Student: The target is an acyl-CoA thioester hydrolase from Bacillaceae, possibly one domain of it.
Target sequence: MHKTTSRIQIRYGETDQMGVVYHANYVIYLEIGRTDFLASLGFKYNEMEESGYVSPVLSIDVHYKKALRYGDTATVYTWLEAYDGLKMTYGYTIVNENGETAVAAKSVHLCVTREGFRPVRVRTAFPELNKAYKLVLEGDA
Starting nanobody, numbered straight along the chain: QVQLQESGGGLVQAGGSLRLSCAASGSISSDYGLTWYRQAPGKQREWVATMQDDDRLYYASSVEGRFTLSRDNAKNTVYLQMNSLKPEDTAVYYCNLRHNGKFYWGQGTQVTVSS

Folding the sequences together gives this model.
């Protein structure tokens, strides 16, 4: 299974009145993990965007299980959970220093033209990314 | 146009080491990314490690701590140092290079780890 790791040092400014990471900041941690996942496959968002395509987020589903606090180091695990040639579903877990799950999440993305935001199949826009996604897809070998 | 040549494969006993090379030639500058994949007989090709064009490194969990990527920019060559080899590492190793949005594949080099 192709899983990437991203290390996050929790900053004071990311915490809220309850003394823990404010729930919205976990979404930013997911983005860091997703960017590393793409990079691990040999791709870069900026080169893909320069070719005329972008990847908007359609939905994010986040389940909060344990708090993280200022000074903690967290690890984001990211993988490709589902892929149908048009939509990508990423899976994530964020764990604390003890390996306990703080967050479990999924995000759904689409490939679209940069101008007009028209959906496009990944194989048309990025044939090599399509091959890489099919290779690393979890859940169906 | 870019051409890739893998080398450095061979037969080694478990616990041993090998260094694979992927040399790029042709119309190429040093701003490439390079990924190693491997494929054992009867199995699906699997990702091993990636060096991005800014030298960020990514490793599969099965090889992290044992395999190390490095490169020689003067030779446009990326190395995969494989230490503490296991029989499970037996495969044909392929490099895949990304340069200017285009991808190139090598022909592969055989690594065989005997128990």
């Amino acid at each position: 299974m192709h899983k990437t790791t991203s290390r996050i040092q929790i900053r004071y400014g990311e915490t809220d009145q309850m003394g823990v990471v404010y729930h919205a900041n976990y979404v930013i941690y997911l983005e860091i993990g997703r960017t590393d996942f793409l990079a691990s496959l040999g791709f870069k968002y900026n080169e893909m965007e320069e070719s005329g395509y972008v990847s908007p987020v359609l939905s994010i589903d986040v389940h909060y299980k344990k708090a993280l606090r200022y000074g903690d180091t967290a690890t984001v695990y990211t993988w490709l959970e589902a892929y149908d040639g048009l939509k990508m579903t990423y899976g994530y877990t964020i764990v604390n220093e003890n390996g306990e799950t703080a967050v479990a999440a999924k995000s759904v993305h689409l490939c679209v033209t940069r101008e007009g935001f028209r959906p496009v199949r990944v194989r048309t826009a990025f044939p090599e990314l399509n091959k890489a996604y099919k290779l690393v897809l979890e859940g169906d070998a | 146009q870019v051409q890739l040549q893998e080398s450095g494969g061979g037969l080694v006993q478990a616990g041993g080491s090998l260094r694979l090379s992927c040399a790029a030639s042709g119309s190429i500058s040093s701003d490439y990314g390079l990924t190693w994949y491997r494929q054992a007989p009867g199995k699906q090709r699997e990702w091993v490690a990636t060096m991005q064009d800014d030298d960020r490194l990514y490793y599969a969990s099965s090889v992290e701590g044992r395999f190390t990527l490095s490169r020689d920019n003067a030779k446009n060559t990326v190395y995969l140092q494989m230490n503490s080899l296991k029989p499970e590492d037996t495969a044909v190793y392929y490099c895949n290079l990304r340069h200017n949005g285009k991808f190139y594949w090598g022909q592969g080099t055989q690594v065989t780890v005997s128990s």
All structures and outcomes here are computed, not measured: the changes in binding come from how a structure-prediction model scores each variant's interface, and whether any design really binds is unknown.

Student: The first candidate carries one mutation, F103->L, in CDR3. In the parent, F103 lies against the target's F43 and E128. Is F103->L deleterious to predicted binding of the target?

Tutor: Yes, deleterious by a large margin in the prediction, so the parent stays. The model no longer places the binder with confidence, so there are no new contacts to read. Leucine is shorter than phenylalanine, and it probably fills the space beside F43 less well.

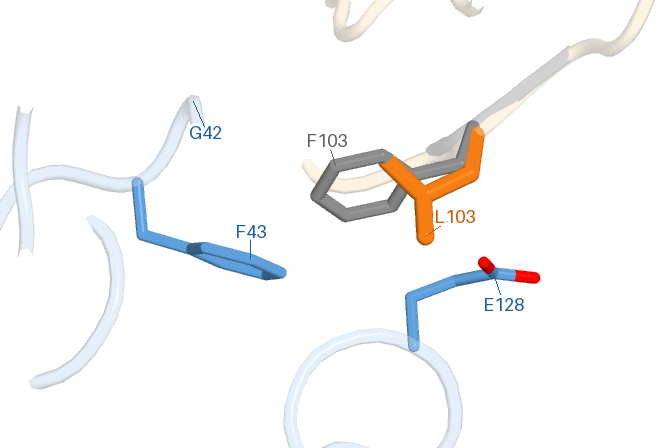
F103->L laid onto the earlier design's pose, near the target's G42, F43 and E128; the old side chain is gray, the new one orange and the target's residues blue. The close-ups each come from a single predicted structure, whose polar contacts are dashed; the description keeps to bonds found in a majority of the models.

Student: The next candidate pairs Y58->K in CDR2 with G101->Q in CDR3. Y58 hydrogen-bonds to the target's D36 and also touches A39 and S40, while G101 only grazes E47. Which better describes this variant: a stronger predicted binder than the parent, or a weaker one?

Tutor: A much weaker one, as modelled, and the parent is unchanged. Again no reliable placement emerges. Lysine could in principle attract the acidic D36, but it lacks the flat aromatic ring that Y58 lays on A39 and S40, which may be the larger loss. The pair doesn't show how much G101->Q contributes.

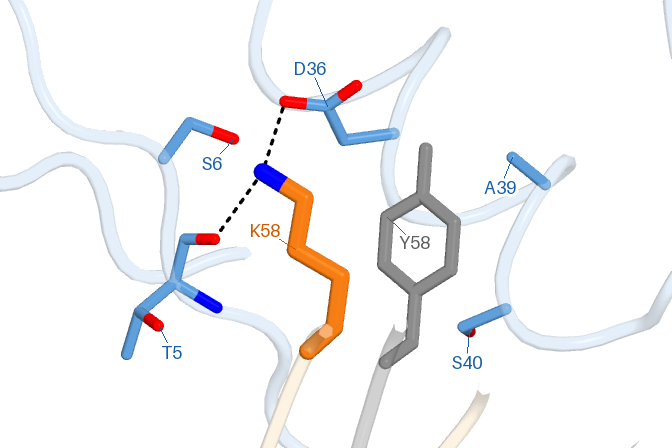
Y58->K near the target's T5, S6, D36, A39 and S40.

Student: Now Q52->I in CDR2 together with R98->Y in CDR3. Q52's side chain hydrogen-bonds to the backbone of the target's A39 and F43. R98 bonds to the backbone of G42, forms a salt bridge with E47 and lies along K44. Should this variant be considered a downgrade from the parent?

Tutor: Yes, a severe downgrade, by prediction; the parent stands. The binding arrangement becomes uncertain, so the new side chains can't be assigned contacts. One plausible factor is that isoleucine's side chain can't hydrogen-bond as Q52 does. How the damage divides between the two mutations is unknown.

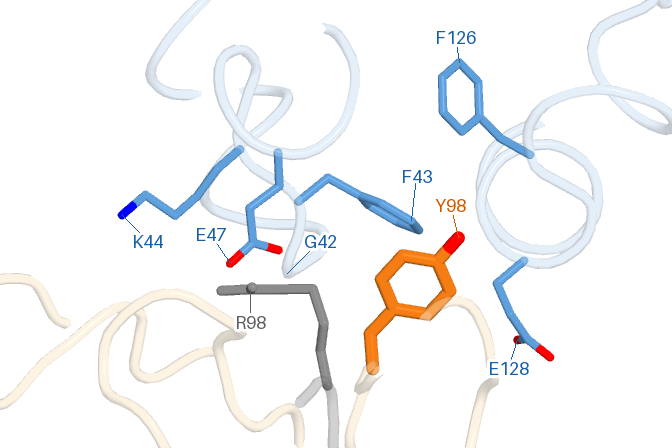
R98->Y laid onto the earlier design's pose, near the target's G42, F43, K44, E47, F126 and E128.

Student: Next come T35->I in CDR1 and Q52->W in CDR2. T35 just brushes the target's S40, L41 and G42; Q52 has the backbone bonds to A39 and F43 we just met. How would you rate this pair as a modification to the binder's binding?

Tutor: Beneficial, most likely: the candidate is predicted to bind better and becomes the parent. I35 now rests on L41. W52 keeps a hydrogen bond to the backbone of A39 and spreads over A39, G42 and K44. Nearby, the binder's D31 takes over the salt bridge to K44 from D53, and W47 gains contact with T4 but loses its bond to the backbone of S40. The likely gain is larger nonpolar surface against the target, though the two mutations aren't separated.

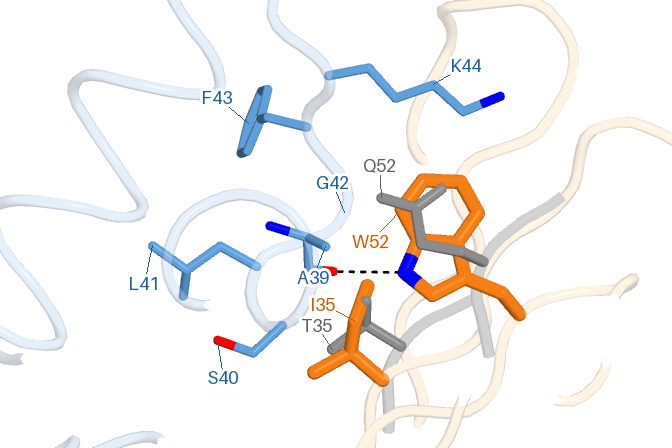
Q52->W and T35->I near the target's S40, L41, A39, G42, F43 and K44.

Student: From this new parent, take T50->H in CDR2 with R98->L in CDR3. T50's side chain hydrogen-bonds to the backbone of the target's S40 and sits against that residue. R98 holds the backbone of G42 and pairs with E47, although K44, another positive charge, is close by. Is the pair deleterious to predicted binding?

Tutor: Yes, strongly deleterious in the model, and the parent is kept. No dependable pose comes out. Histidine is much bulkier than threonine, so it may not fit where T50 meets S40. R98->L could also be at fault; this candidate can't say.

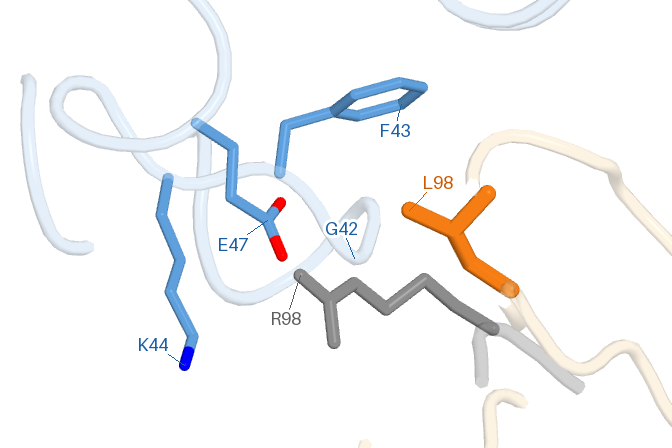
R98->L laid onto the earlier design's pose, near the target's G42, F43, K44 and E47.

Student: Now two CDR2 mutations, W52->Q and Y58->F. W52 bonds to the backbone of A39 and covers A39, G42 and K44 of the target; Y58 hydrogen-bonds to D36 and touches A39 and S40. Is this a stronger predicted binder than the parent, or a weaker one?

Tutor: A weaker one, the model suggests, though the fall is less drastic than in the previous candidates that failed. The parent remains. Q52 touches only A39, and F58 keeps its three neighbours but loses the hydrogen bond to D36. The binder's D53 now pairs with K44 in place of D31, and R56 pairs with D36. These new salt bridges evidently don't make up the difference; lost aromatic surface at 52 and the lost hydroxyl at 58 are both reasonable suspects.

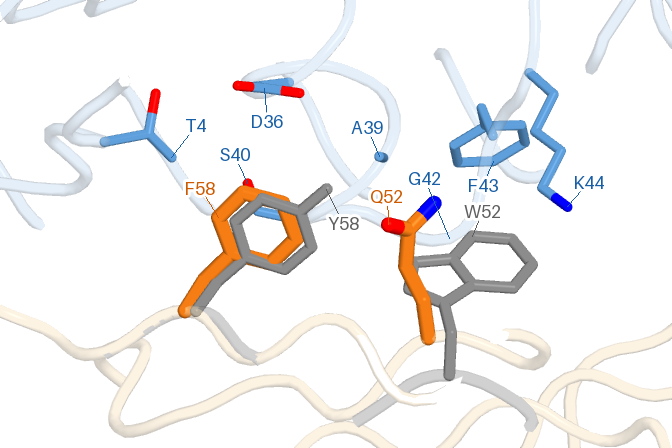
Y58->F and W52->Q near the target's T4, D36, A39, S40, G42, F43 and K44.

Student: The next candidate has I35->L in CDR1 and R98->L in CDR3. I35 rests on the target's L41, and R98 still has its bond to the backbone of G42 and its salt bridge with E47. Would you consider this a downgrade?

Tutor: Yes, a large one, as predicted, so the parent holds. L35 still reaches L41, while L98 touches G42 and F43 and gives up the polar links. Those contacts look reasonable on paper and don't fully explain so steep a drop, nor do they show which mutation matters more.

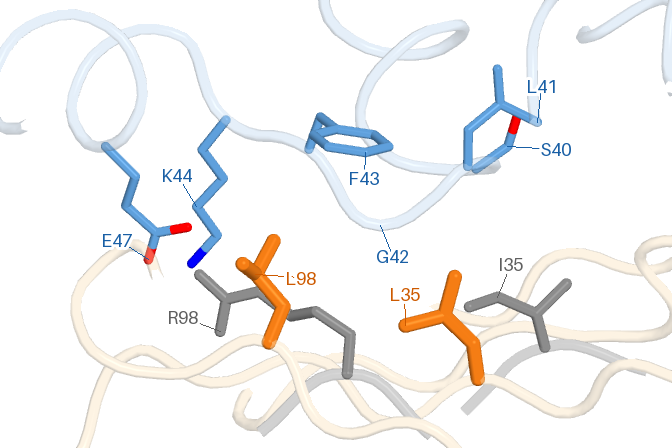
R98->L and I35->L near the target's S40, L41, G42, F43, K44 and E47.

Student: Then T50->K in CDR2 and F103->Y in CDR3. T50 has its side-chain bond to the backbone of S40, and F103 lies against G42, F43 and E128 of the target. How do you rate the pair?

Tutor: Harmful, most likely, and by a wide margin; the parent is unchanged. The model loses confidence in how the binder sits. Lysine is long and charged where threonine is compact, which probably suits the contact with S40 poorly. The part played by F103->Y stays unresolved.

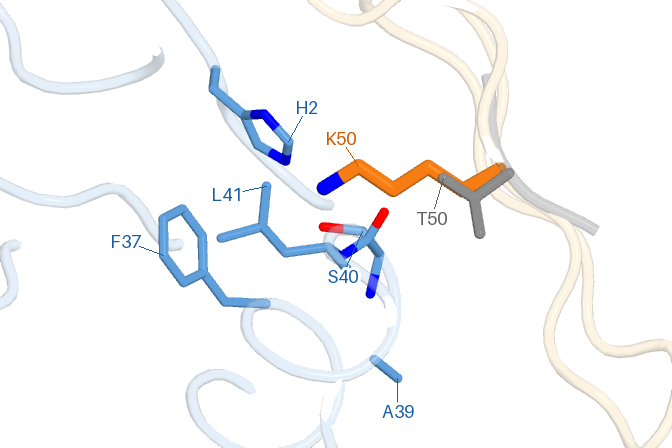
T50->K laid onto the earlier design's pose, near the target's H2, F37, A39, S40 and L41.

Student: Here I35->T in CDR1 is combined with F103->M in CDR3. I35 rests on L41, and F103 touches G42, F43 and E128. Is this deleterious to predicted binding of the target?

Tutor: Yes, and the computed loss is large, so the parent stays. T35 merely skims S40, L41 and G42. M103 still meets F43 and E128, and R98 now also touches F43, but the binder's Y37 loses L135. Threonine is more polar than isoleucine and offers L41 less nonpolar surface, a likely contributor. The pair leaves the effect of M103 open.

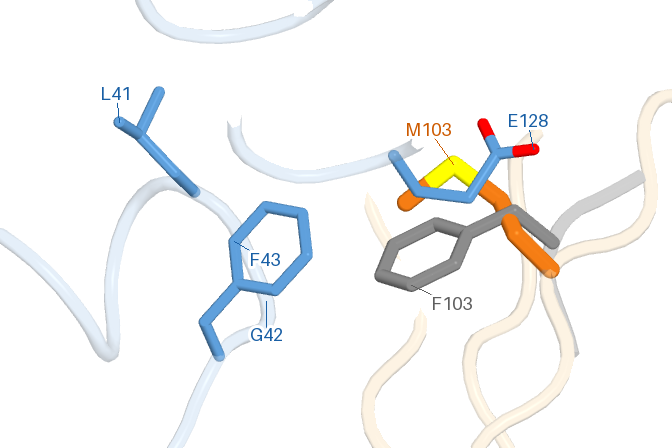
F103->M near the target's L41, G42, F43 and E128.

Student: Two CDR3 mutations next, R98->V and F103->M. R98 bonds to the backbone of G42 and pairs with E47, with K44 nearby; F103 touches G42, F43 and E128. Stronger predicted binder than the parent, or weaker?

Tutor: A stronger one, according to the prediction, and it becomes the parent. V98 sits against G42 and F43, M103 against F43 and E128, and the binder's W105 gains contact with L135. Nonpolar V98 plausibly suits F43, and its arrival removes a positive charge from beside K44. Still, L98 made the same contacts in a failed pair, so contacts alone don't explain the difference. M103, at least, is acceptable in this setting.

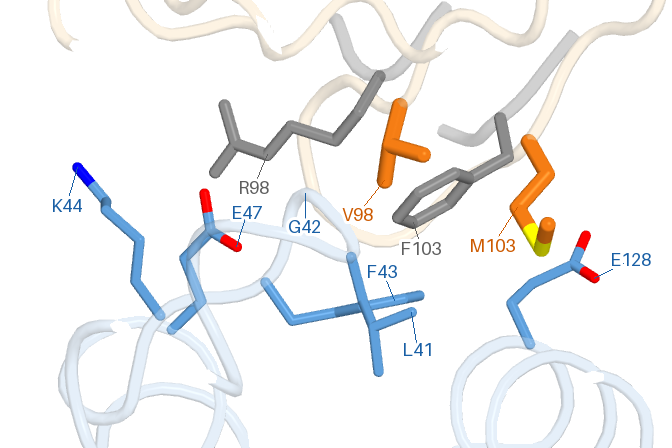
F103->M and R98->V near the target's L41, G42, F43, K44, E47 and E128.

Student: Back in CDR2: R56->H with Y58->V. R56 makes only slight contact with the target's A39 and K44, while Y58 bonds to D36 and covers A39 and S40. Should this variant be considered a downgrade?

Tutor: Yes, a steep one in the model, and the parent is retained. H56 picks up a hydrogen bond to D36, and V58 touches T4, D36 and S40. Elsewhere the binder loses D31's salt bridge with K44, I35's contact with L41 and R45's contact with L135. Valine has neither the ring nor the hydroxyl of tyrosine, and H56's new bond apparently doesn't compensate.

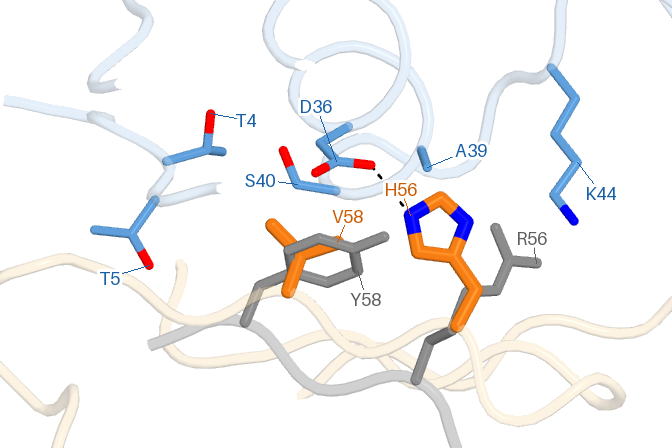
Y58->V and R56->H near the target's T4, T5, D36, A39, S40 and K44.

Student: Now a single mutation, T50->I in CDR2. T50's side chain bonds to the backbone of S40 and rests on that residue. Rate it as a modification to the binder's binding.

Tutor: Harmful, most likely, and severely so; the parent stays. The model can't settle on a pose. With nothing else changed, the predicted loss belongs to this mutation. Isoleucine is only modestly larger than threonine but can't make the side-chain hydrogen bond, which is the probable reason.

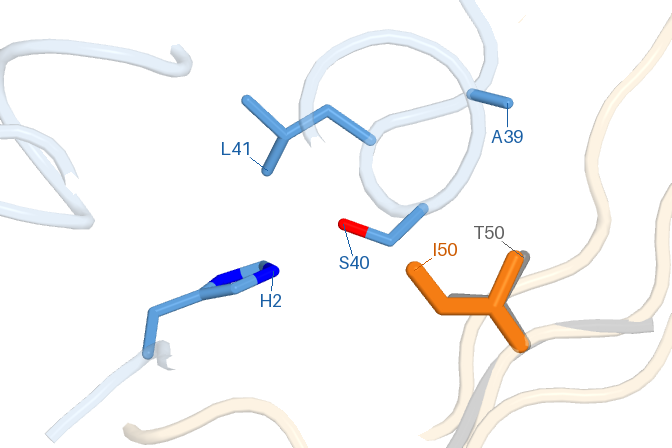
T50->I laid onto the earlier design's pose, near the target's H2, A39, S40 and L41.

Student: Another single mutation, G101->L in CDR3. G101 has no side chain and just grazes the target's F43, E47 and E128. Is G101->L deleterious to predicted binding?

Tutor: No; it is advantageous, by prediction, and the candidate becomes the parent. L101 contacts F43, E47, M48 and F126. Most of those neighbours are nonpolar, so a greasy side chain probably adds useful contact where glycine offered little. Here the credit is clear, as nothing else changed.

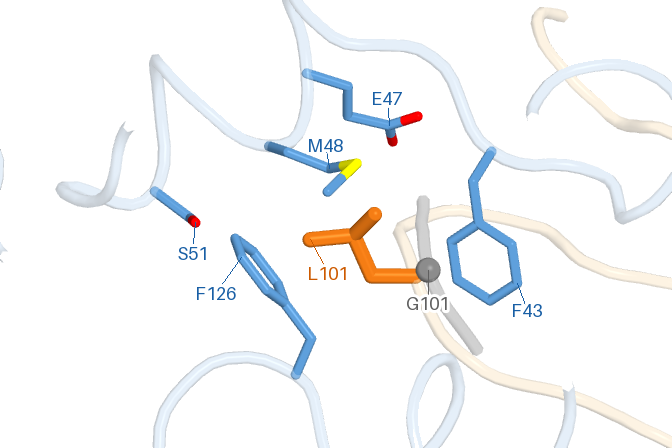
G101->L near the target's F43, E47, M48, S51 and F126.

Student: In CDR2, T50->G now joins R56->Y. T50 has its side-chain bond to the backbone of S40; R56 sits near K44, like charge facing like. A stronger predicted binder than the parent, or a weaker one?

Tutor: A far weaker one, as computed, so the parent is kept. The pose is lost once more. Glycine has no side chain with which to bond S40, a likely cause. Whether R56->Y helps or hurts on its own can't be told.

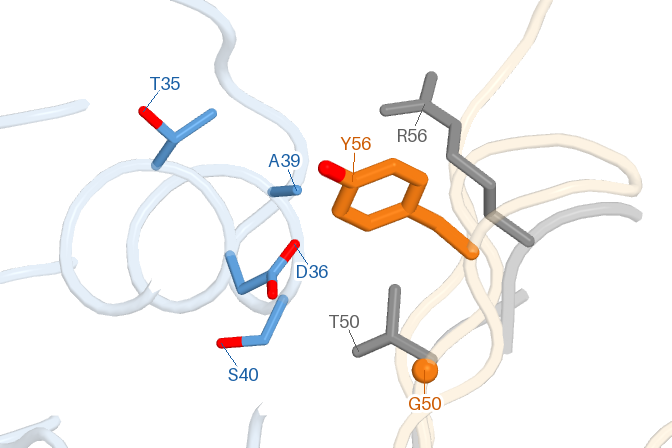
R56->Y and T50->G laid onto the earlier design's pose, near the target's T35, D36, A39 and S40.

Student: And two CDR1 mutations, D31->W and I35->T. D31 forms a salt bridge with the target's K44, and I35 rests on L41. Is this a downgrade from the parent?

Tutor: Yes, a major one, the model predicts, and the parent stands. W31 hardly meets K44, and T35 only skims S40 and L41. The binder's Q44 also loses G139, and W47 loses T4. Tryptophan has no negative charge to pair with K44, and threonine again gives L41 little nonpolar surface; either or both could be responsible.

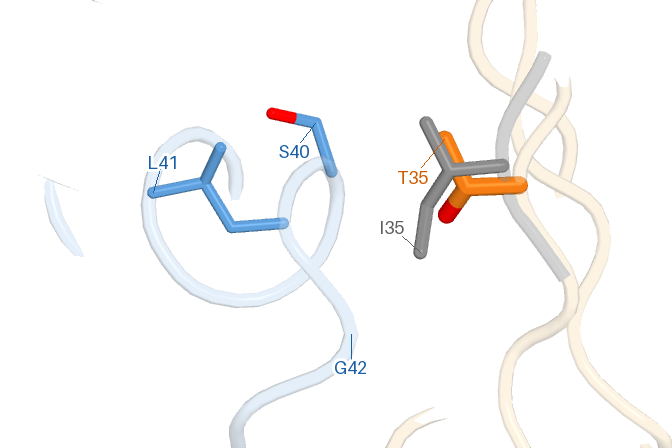
I35->T near the target's S40, L41 and G42.

Student: So which design comes out best overall?

Tutor: The parent as it now stands, with T35->I, Q52->W, R98->V, F103->M and G101->L. It is predicted to bind far better than the start, with a confidently modelled interface.
Final sequence: QVQLQESGGGLVQAGGSLRLSCAASGSISSDYGLIWYRQAPGKQREWVATMWDDDRLYYASSVEGRFTLSRDNAKNTVYLQMNSLKPEDTAVYYCNLVHNLKMYWGQGTQVTVSS

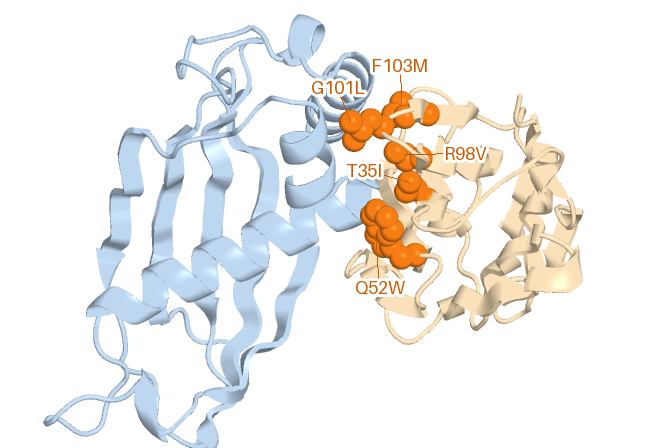
The whole final complex, with the target pale blue, the binder pale orange and the side chains that differ from the start as orange spheres.

Student: What does this target want from a binder?

Tutor: The predictions favor a compact polar anchor in CDR2, surrounded by nonpolar and aromatic contacts. Position 50 is the strictest: keep threonine, which bonds to the backbone of S40. Isoleucine fails there alone, and histidine, lysine and glycine fail in pairs. Position 58 favors tyrosine, with a ring for A39 and S40 and a hydroxyl for D36; lysine, phenylalanine and valine all sit in losing pairs.

At 52, a broad aromatic that can still hydrogen-bond, tryptophan, looks best over A39, G42, F43 and K44. At 35, isoleucine against L41 is favored; threonine and leucine both appear in losing pairs. An acid at 31 can pair with K44, though its replacement was tried only alongside I35->T.

In CDR3, leucine at 101 is the clearest gain, reaching F43, M48 and F126. Valine at 98 and methionine at 103 work together near F43, but their separate shares are unknown. Avoid leucine at 103, which fails alone in the starting design, and be wary of leucine at 98, which fails in two pairs. The framework residues Y37, R45 and W105 touch L135, and W47 touches H2, T4 and S40; none of them was varied, so keeping them is the cautious choice.